Engineer: The target is an LRRCT domain-containing protein from Oedothorax gibbosus: MFPRRTKLRIIGLSYNKISTLPSDIFSDMPFLEQVFLAGNMMAVLPEETFQPVMSQLKILTVRGNPIKCDCSIAWVLQERVVKGNCYAPKAIRDKPFSQLTRRDIRC

The starting binder is a nanobody: EVQLVESGGGLVQAGGSLRLFCAASGFIFDSVLSAWLRQAPGKRREWVALILSNGRTSYADSVKDRFTISRDNAKNTVSLQMNSLKPEDTAIYFCARFLSESPALWGQGTQVTVSS

Folding the sequences together gives this model.
Amino acid sequence: MFPRRTKLRIIGLSYNKISTLPSDIFSDMPFLEQVFLAGNMMAVLPEETFQPVMSQLKILTVRGNPIKCDCSIAWVLQERVVKGNCYAPKAIRDKPFSQLTRRDIRC
Amino acid sequence: EVQLVESGGGLVQAGGSLRLFCAASGFIFDSVLSAWLRQAPGKRREWVALILSNGRTSYADSVKDRFTISRDNAKNTVSLQMNSLKPEDTAIYFCARFLSESPALWGQGTQVTVSS
Repeated sequence: MFPRRTKLRIIGLSYNKISTLPSDIFSDMPFLEQVFLAGNMMAVLPEETFQPVMSQLKILTVRGNPIKCDCSIAWVLQERVVKGNCYAPKAIRDKPFSQLTRRDIRC
Repeated sequence: EVQLVESGGGLVQAGGSLRLFCAASGFIFDSVLSAWLRQAPGKRREWVALILSNGRTSYADSVKDRFTISRDNAKNTVSLQMNSLKPEDTAIYFCARFLSESPALWGQGTQVTVSS
């Protein structure tokens, strides 16, 4: 018998051609620790989508997505668990989030 | 391995309805959510609807109030009721089952064509 409340700890979504996620996809996931979104088609990482789980996540990987690194991604600069790299603008293409500064994203 | 098979696609006139079905060939452990996605020619695959294991649903803005995702655990199926269809709904529709510790399962897709 499966409990009605999921004890989901890991969500693997890598290599699925995902361009967007519903804004509430991670709501009510208090045990979620790891999210793998590598190799998708996401250009934007909306803070509101991930905020419900950021306090307990151990890793969120978004490597290999066409991420636009502008001011909308500033929330990531404070989140060591978010592993990814920029695709746009071209001047910072391939720069890891760990090396990204507010000046890089013109924020 | 468990296979997902979509059915129910076809040609329908604008304003009409279709119901898609996604059947699994065997039992799926640890399903987190089930989803329908679609891909129109020359466009990226986009999500359409999802249903979480706790029953909560979410829909793309473009299909809200027209599409309804449902789950039938006894038949091990997930379905998509599509009402008030528009030509822009024309696409290949894929079902997917997202699992807790494994890559997602995907069907081969079923064509939906909405003529004006």

Where does it sit?

Analyst: Against target strands and neighbouring loops. Numbering is sequential along each chain, not an antibody scheme. The binder's CDR1 loop meets target Leu8, CDR2 covers the stretch from target Pro22 to Ser27, and CDR3 reaches target Leu13. In the binder's framework, Trp47 rests on target Leu21 and Pro22, and Trp106 on target Asn16. All structures and binding changes here are computed, with no measurement to confirm them. Each trial makes replacements in the baseline, the best binder so far.

Engineer: Binder Ser58 hydrogen-bonds to target Asp24, and binder Ser100 grazes target Leu8 and Ile10. Is binding preserved, improved, or reduced following S58Y/S100E?

Analyst: Reduced, by prediction. No reliable pose emerges, so the new contacts are unknown. Tyrosine may be too bulky for serine's place, but either replacement could be responsible.

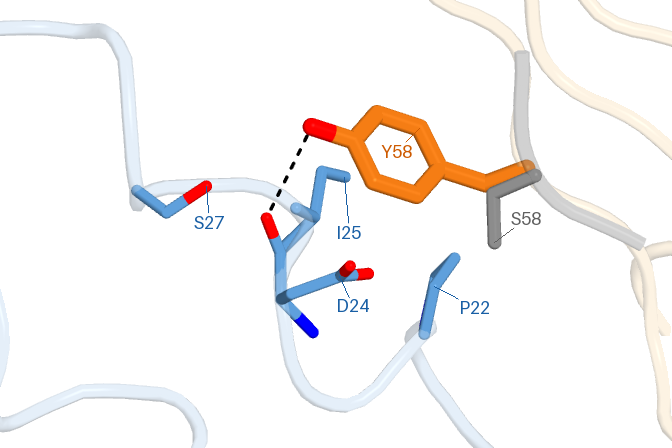
S58Y beside target Pro22 and Asp24, with the old side chain gray, the new one orange and target residues blue. These views use one predicted model apiece and draw its polar contacts as dashes; the text follows the consensus of the predictions, so the two can differ.

Engineer: Binder Asp30 has no steady contact, while binder Arg56 hydrogen-bonds to the backbone of target Asp24 and Ser27. What happens to binding in the D30P/R56V variant?

Analyst: It likely goes down, and the model cannot place the binder confidently. Valine cannot supply arginine's hydrogen bonds, and proline may distort CDR1.

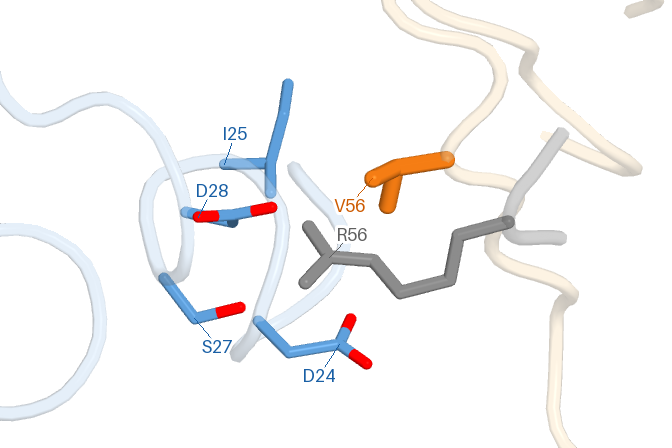
R56V beside target Asp24, Ser27 and Asp28.

Engineer: Binder Ser53 only brushes target Arg4 and Thr6. Does S53D leave binding unchanged?

Analyst: No, predicted binding goes up, and this becomes the baseline. Binder Asp53 lies against both residues, forming a salt bridge and a backbone hydrogen bond with target Arg4 and a hydrogen bond to target Thr6. A short acidic side chain seems to suit this basic, polar loop.

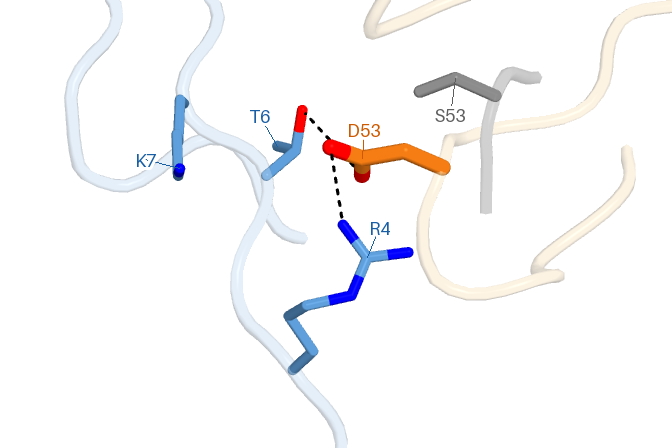
S53D beside target Arg4, Thr6 and Lys7.

Engineer: Binder Asp53 holds those contacts, and binder Arg56 now also forms salt bridges with target Asp24 and Asp28. Would D53Y/R56V be a gain or a loss for binding?

Analyst: A large predicted loss, without a dependable pose. Both replacements remove a charge that faced an opposite one, which plausibly undermines CDR2's hold.

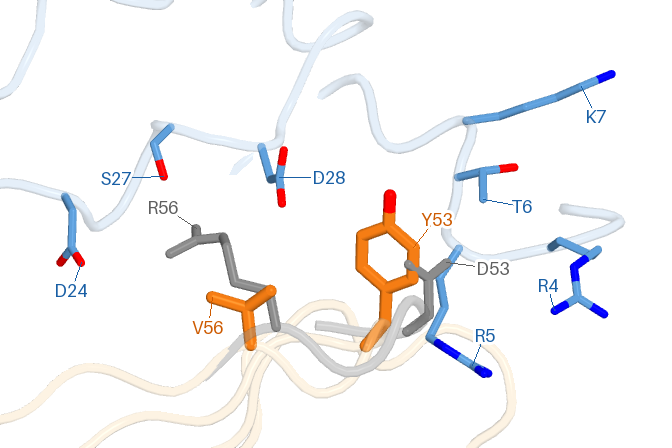
D53Y/R56V with target Arg4, Thr6, Asp24 and Asp28.

Engineer: Binder Leu33 touches target Leu8, binder Ser58 bonds to target Asp24, and binder Ala104 skims target Gly12. Is binding preserved, improved, or reduced following L33V/S58T/A104S?

Analyst: Reduced, in the prediction. All three keep their contacts, and binder Thr58 adds one with target Pro22, so the contacts don't explain the decline.

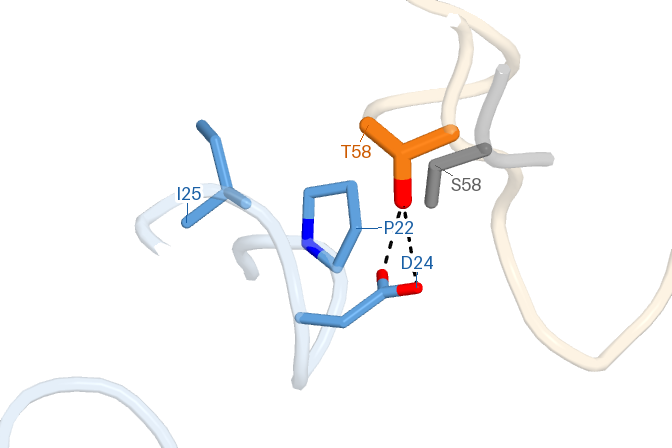
S58T beside target Pro22, Asp24 and Ile25.

Engineer: L33I/R56W/A104P revisits binder Leu33 and Ala104, by target Leu8 and Gly12, and removes the arginine bridging target Asp24 and Asp28. What happens to binding?

Analyst: It likely stays put in the model, so the baseline stands. Binder Trp56 lies across target Asp24, Ser27 and Asp28. Binder Leu52 and Asn54 gain contacts with target Asp28, and binder Ser100 bonds to target Ile10's backbone. Meanwhile binder Val32 leaves target Leu8, and binder Glu101 loses its salt bridge to target Arg9. Gains may offset losses.

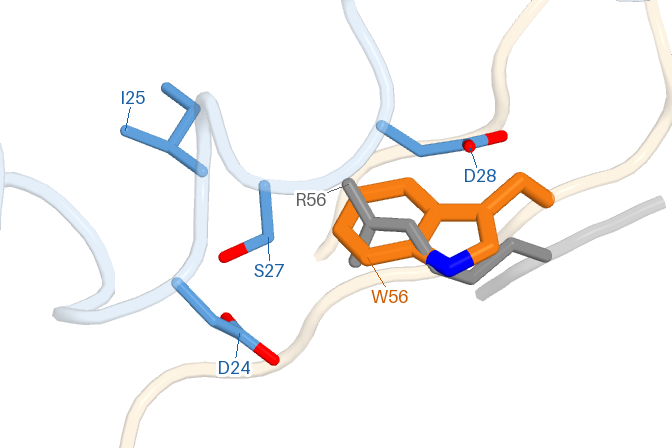
R56W beside target Asp24, Ser27 and Asp28.

Engineer: Binder Val32 rests on target Leu8, and binder Ser100 shares a backbone hydrogen bond with target Arg9. Does V32I/S100Y leave binding unchanged?

Analyst: Yes, roughly unchanged as computed, and neither is kept. Binder Ile32 still meets target Leu8, and binder Tyr100 touches and hydrogen-bonds to target Arg9. The salt bridge to target Arg4 disappears, perhaps cancelling any benefit.

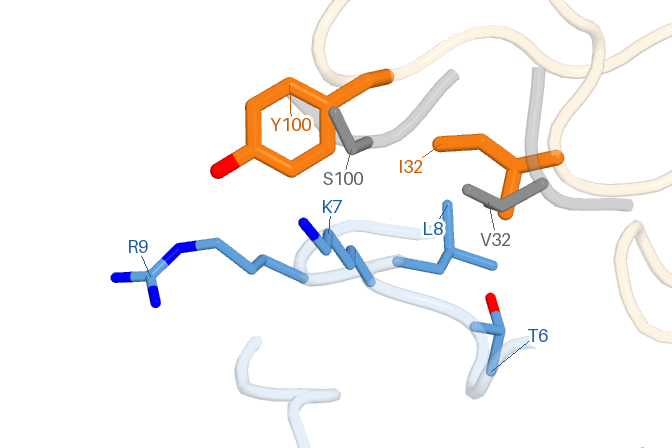
V32I/S100Y with target Leu8 and Arg9.

Engineer: Binder Asp53 engages target Arg4 and Thr6, binder Arg56 the target's acidic loop, and binder Ser100 target Arg9. Would D53Q/R56L/S100Q be a gain or a loss?

Analyst: A large computed loss, with no trustworthy pose. Neutralising both CDR2 charges again fares badly, suggesting that charge pairing matters, though no replacement is isolated.

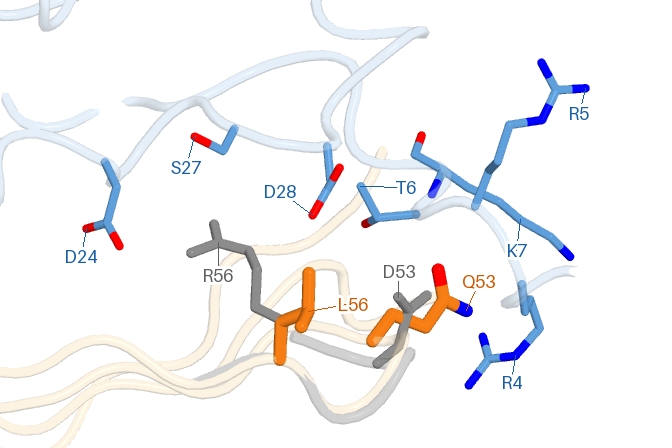
D53Q/R56L, laid onto the earlier design's pose, with target Arg4, Thr6, Asp24 and Asp28.

Engineer: Binder Leu50 and Leu52 touch target Ile25 and Met29 respectively, and binder Asn54 bonds to target Arg4's backbone. Is binding preserved, improved, or reduced following L50F/L52P/N54F?

Analyst: Predicted binding is reduced. Binder Phe50 covers target Pro22, Asp24 and Ile25, and binder Phe54 meets target Arg4 and Arg5, but the proline has no steady partner. Binder Asp53 loses its bonds to target Arg4, and binder Arg56 its bond to target Asp24's backbone. Proline or the added bulk may reshape CDR2.

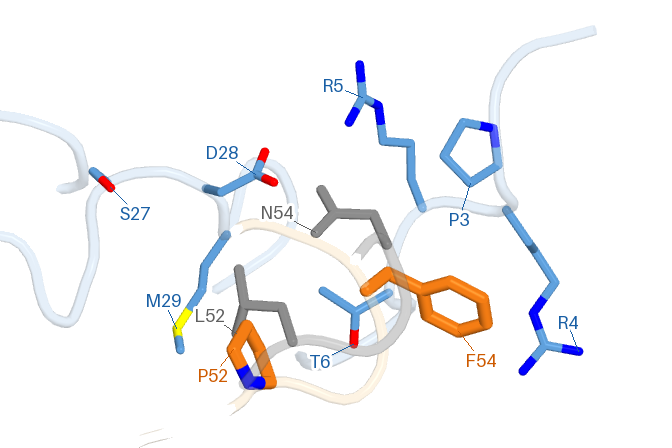
L52P/N54F with target Arg4, Arg5 and Met29.

Engineer: Binder Val32 contacts target Leu8, and binder Arg56 spans target Asp24, Ser27 and Asp28. What happens to binding in the V32I/R56S variant?

Analyst: It is expected to go down. Binder Ile32 retains target Leu8, while binder Ser56 makes only a hydrogen bond to target Asp28. Since V32I appeared in a neutral trial, serine's short reach is the likelier cause, though unproven.

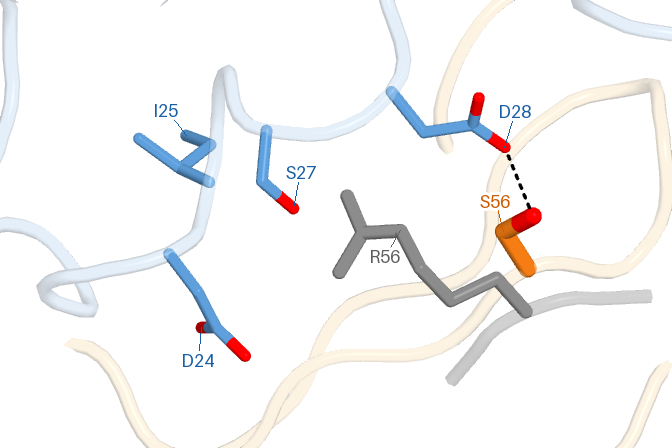
R56S beside target Asp24, Ser27 and Asp28.

Engineer: Binder Val32 and Leu52 lean on target Leu8 and Met29 respectively. Does V32P/L52P leave binding unchanged?

Analyst: No, modelled binding drops sharply, and the pose is uncertain. Proline restricts the backbone and lacks an amide hydrogen, so the pair may bend the binding loops out of shape.

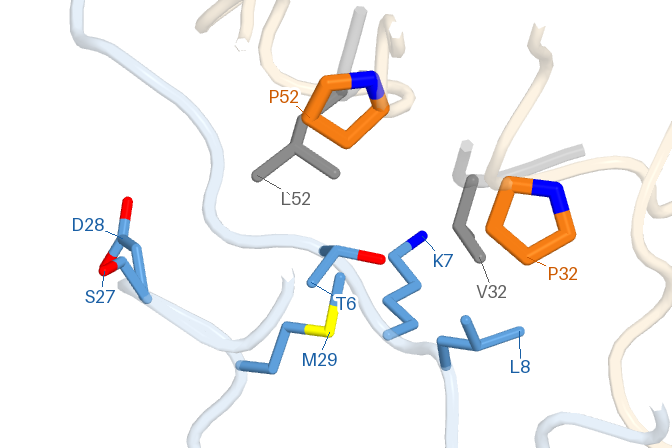
V32P/L52P with target Leu8 and Met29.

Engineer: Would L52R alone, replacing the binder leucine against target Met29, be a gain or a loss?

Analyst: A predicted loss. Binder Arg52 hydrogen-bonds to the backbone of target Asp24 and Ser27. Binder Arg56 loses its own bond to the first of these, and binder Asp53 loses its bonds to target Arg4. The arginines may compete for one site while a hydrophobic contact is sacrificed.

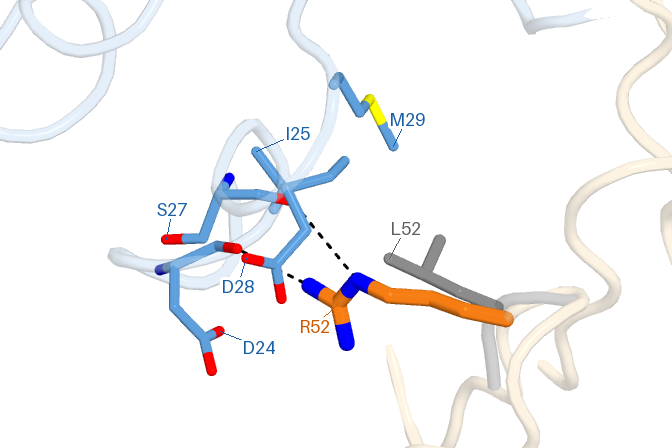
L52R beside target Asp24, Ser27 and Met29.

Engineer: Binder Asn54 and Ser100 bond to the backbone of target Arg4 and Arg9 respectively. Is binding preserved, improved, or reduced following N54S/S100G?

Analyst: Improved, by prediction, and both join the baseline. Binder Ser54 meets target Arg5, binder Gly100 grazes target Leu8 and Ile10, and binder Leu52 gains target Thr6. Binder Asp53 loses its bonds to target Arg4, so those appear dispensable. Smaller residues may let the loops settle, but the contacts offer no clear explanation.

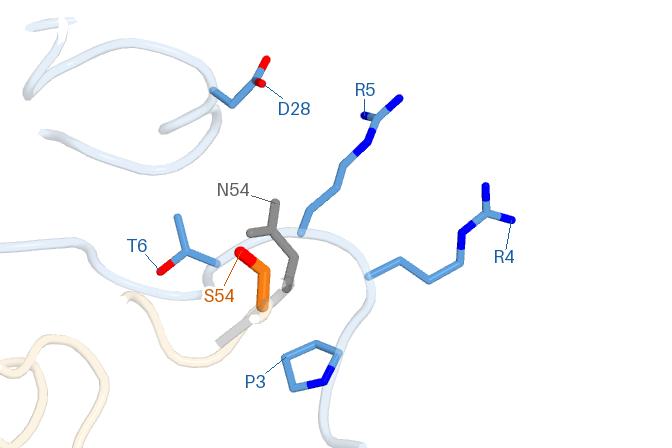
N54S beside target Arg4, Arg5 and Thr6.

Engineer: Binder Ser54 touches target Arg5, binder Phe98 sits on target Leu13, and binder Leu99 has no steady contact. What happens to binding with S54T/F98V/L99G?

Analyst: It is predicted to go up, and all three carry forward. Binder Thr54 touches target Pro3, Arg5 and Thr6. Binder Val98 only skims target Leu8 and Ile11 through Leu13, and binder Gly99 still lacks a partner. Threonine's extra methyl may improve packing, or a slimmer CDR3 may fit the strand better.

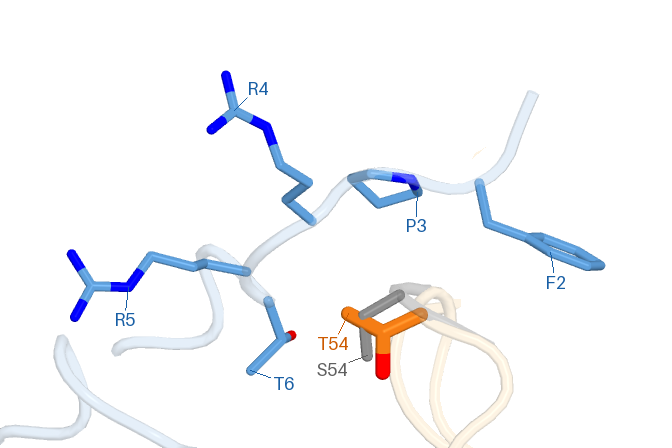
S54T beside target Pro3, Arg5 and Thr6.

Engineer: Binder Leu52 meets target Met29. Binder Arg56 now bonds to the backbone of target Asp24, Ile25 and Ser27 and touches target Asp28. Does L52W/R56K leave binding unchanged?

Analyst: No, computed binding goes up, giving a new baseline. Binder Trp52 rests on target Ile25, and binder Lys56 forms a salt bridge with target Asp28. Binder Leu33, Trp47 and Leu50 gain contacts with target Ile11, Thr20 and Pro22 respectively, while packing on target Leu8, Ile18 and Met41 is lost elsewhere. A broad hydrophobic ring beside a flexible positive charge may seat the binder better, but neither earns sole credit.

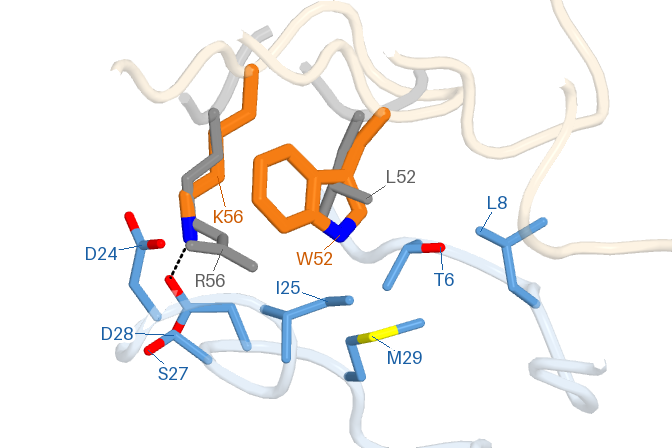
L52W/R56K with target Ile25, Asp28 and Met29.

Engineer: Binder Ser31 and Glu101 lightly touch target Leu8 and Ile10 respectively. Would S31A/E101K be a gain or a loss?

Analyst: A large predicted loss. Binder Ala31 has no steady contact, and binder Lys101 still grazes target Ile10. Binder Leu33 and Asp53 come off target Ile11 and Leu8, though binder Arg45 reaches target Lys17. Reversing a charge near target Arg9 may cause repulsion, but the alanine could contribute too.

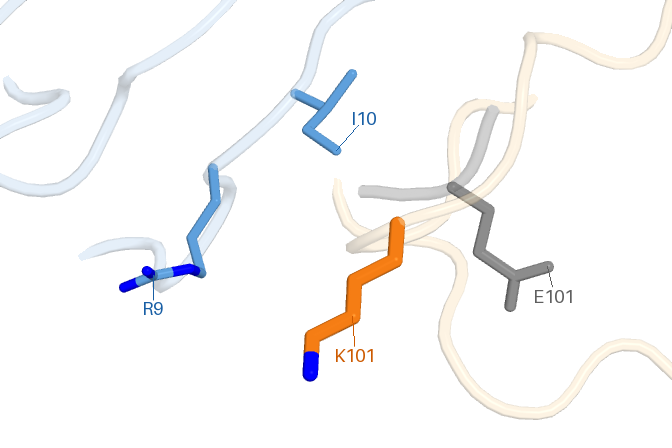
E101K beside target Arg9 and Ile10, with the old binder laid onto the new pose.

Engineer: Binder Val98 now sits against target Leu13. Is binding preserved, improved, or reduced following V98L?

Analyst: Greatly reduced, as modelled. Binder Leu98 still meets target Leu13, and binder Asp30 gains a backbone hydrogen bond to target Arg4, so contacts don't account for it. Valine's compact, branched shape may suit this version of CDR3.

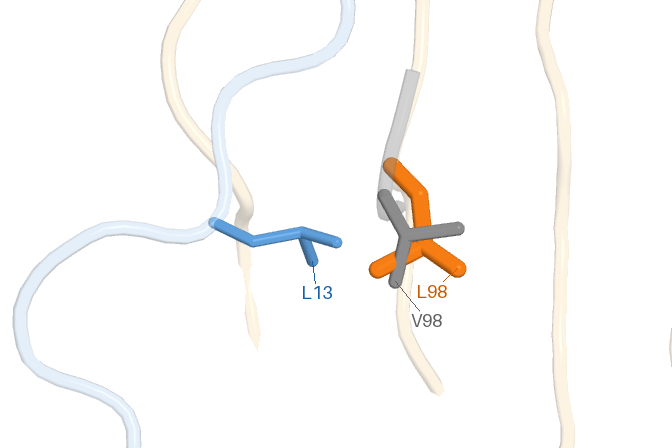
V98L beside target Leu13.

Engineer: Which design comes out best overall?

Analyst: The one carrying L52W/S53D/N54T/R56K/F98V/L99G/S100G, with a confidently modelled interface and far better predicted binding than the start: EVQLVESGGGLVQAGGSLRLFCAASGFIFDSVLSAWLRQAPGKRREWVALIWDTGKTSYADSVKDRFTISRDNAKNTVSLQMNSLKPEDTAIYFCARVGGESPALWGQGTQVTVSS

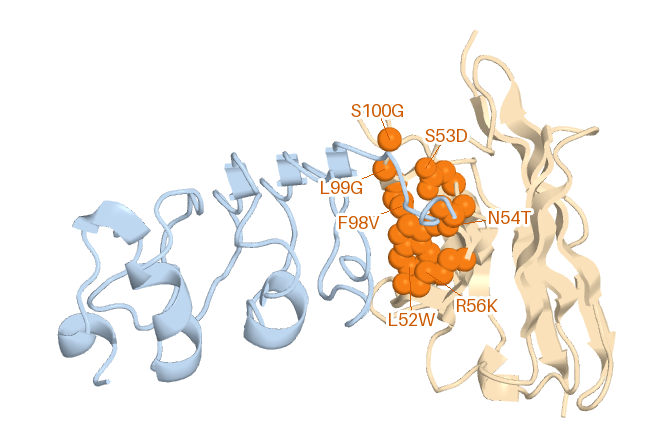
The whole final complex, with the target pale blue, the binder pale orange and side chains that differ from the start as orange spheres.

Engineer: What does this target want from a binder?

Analyst: The predictions favor a CDR2 matched to two oppositely charged target loops. On the basic side, short polar residues suit: binder Asp53 bonds to target Thr6 and Lys7, and binder Thr54 lies along target Arg4 to Thr6. On the acidic side, binder Lys56 offers a long positive side chain to target Asp28, and binder Ser58 a small hydroxyl to target Asp24. Hydrophobic binder Trp47, Leu50 and Trp52 together cover target Leu13, Leu21, Pro22 and Ile25.

They also favor small CDR3 side chains, with binder Gly100 and Ala104 pairing backbone to backbone with target Ile10 and Gly12, and binder Val98 on target Leu13. Binder Leu33 and Trp106 add packing on target Ile11 and Asn16.

They argue against leucine at binder position 98 and arginine at 52. Less certainly, because these came in combinations, they disfavor prolines in CDR1 or CDR2, short side chains at binder position 56, lysine at 101, and removing the charges at 53 and 56 together.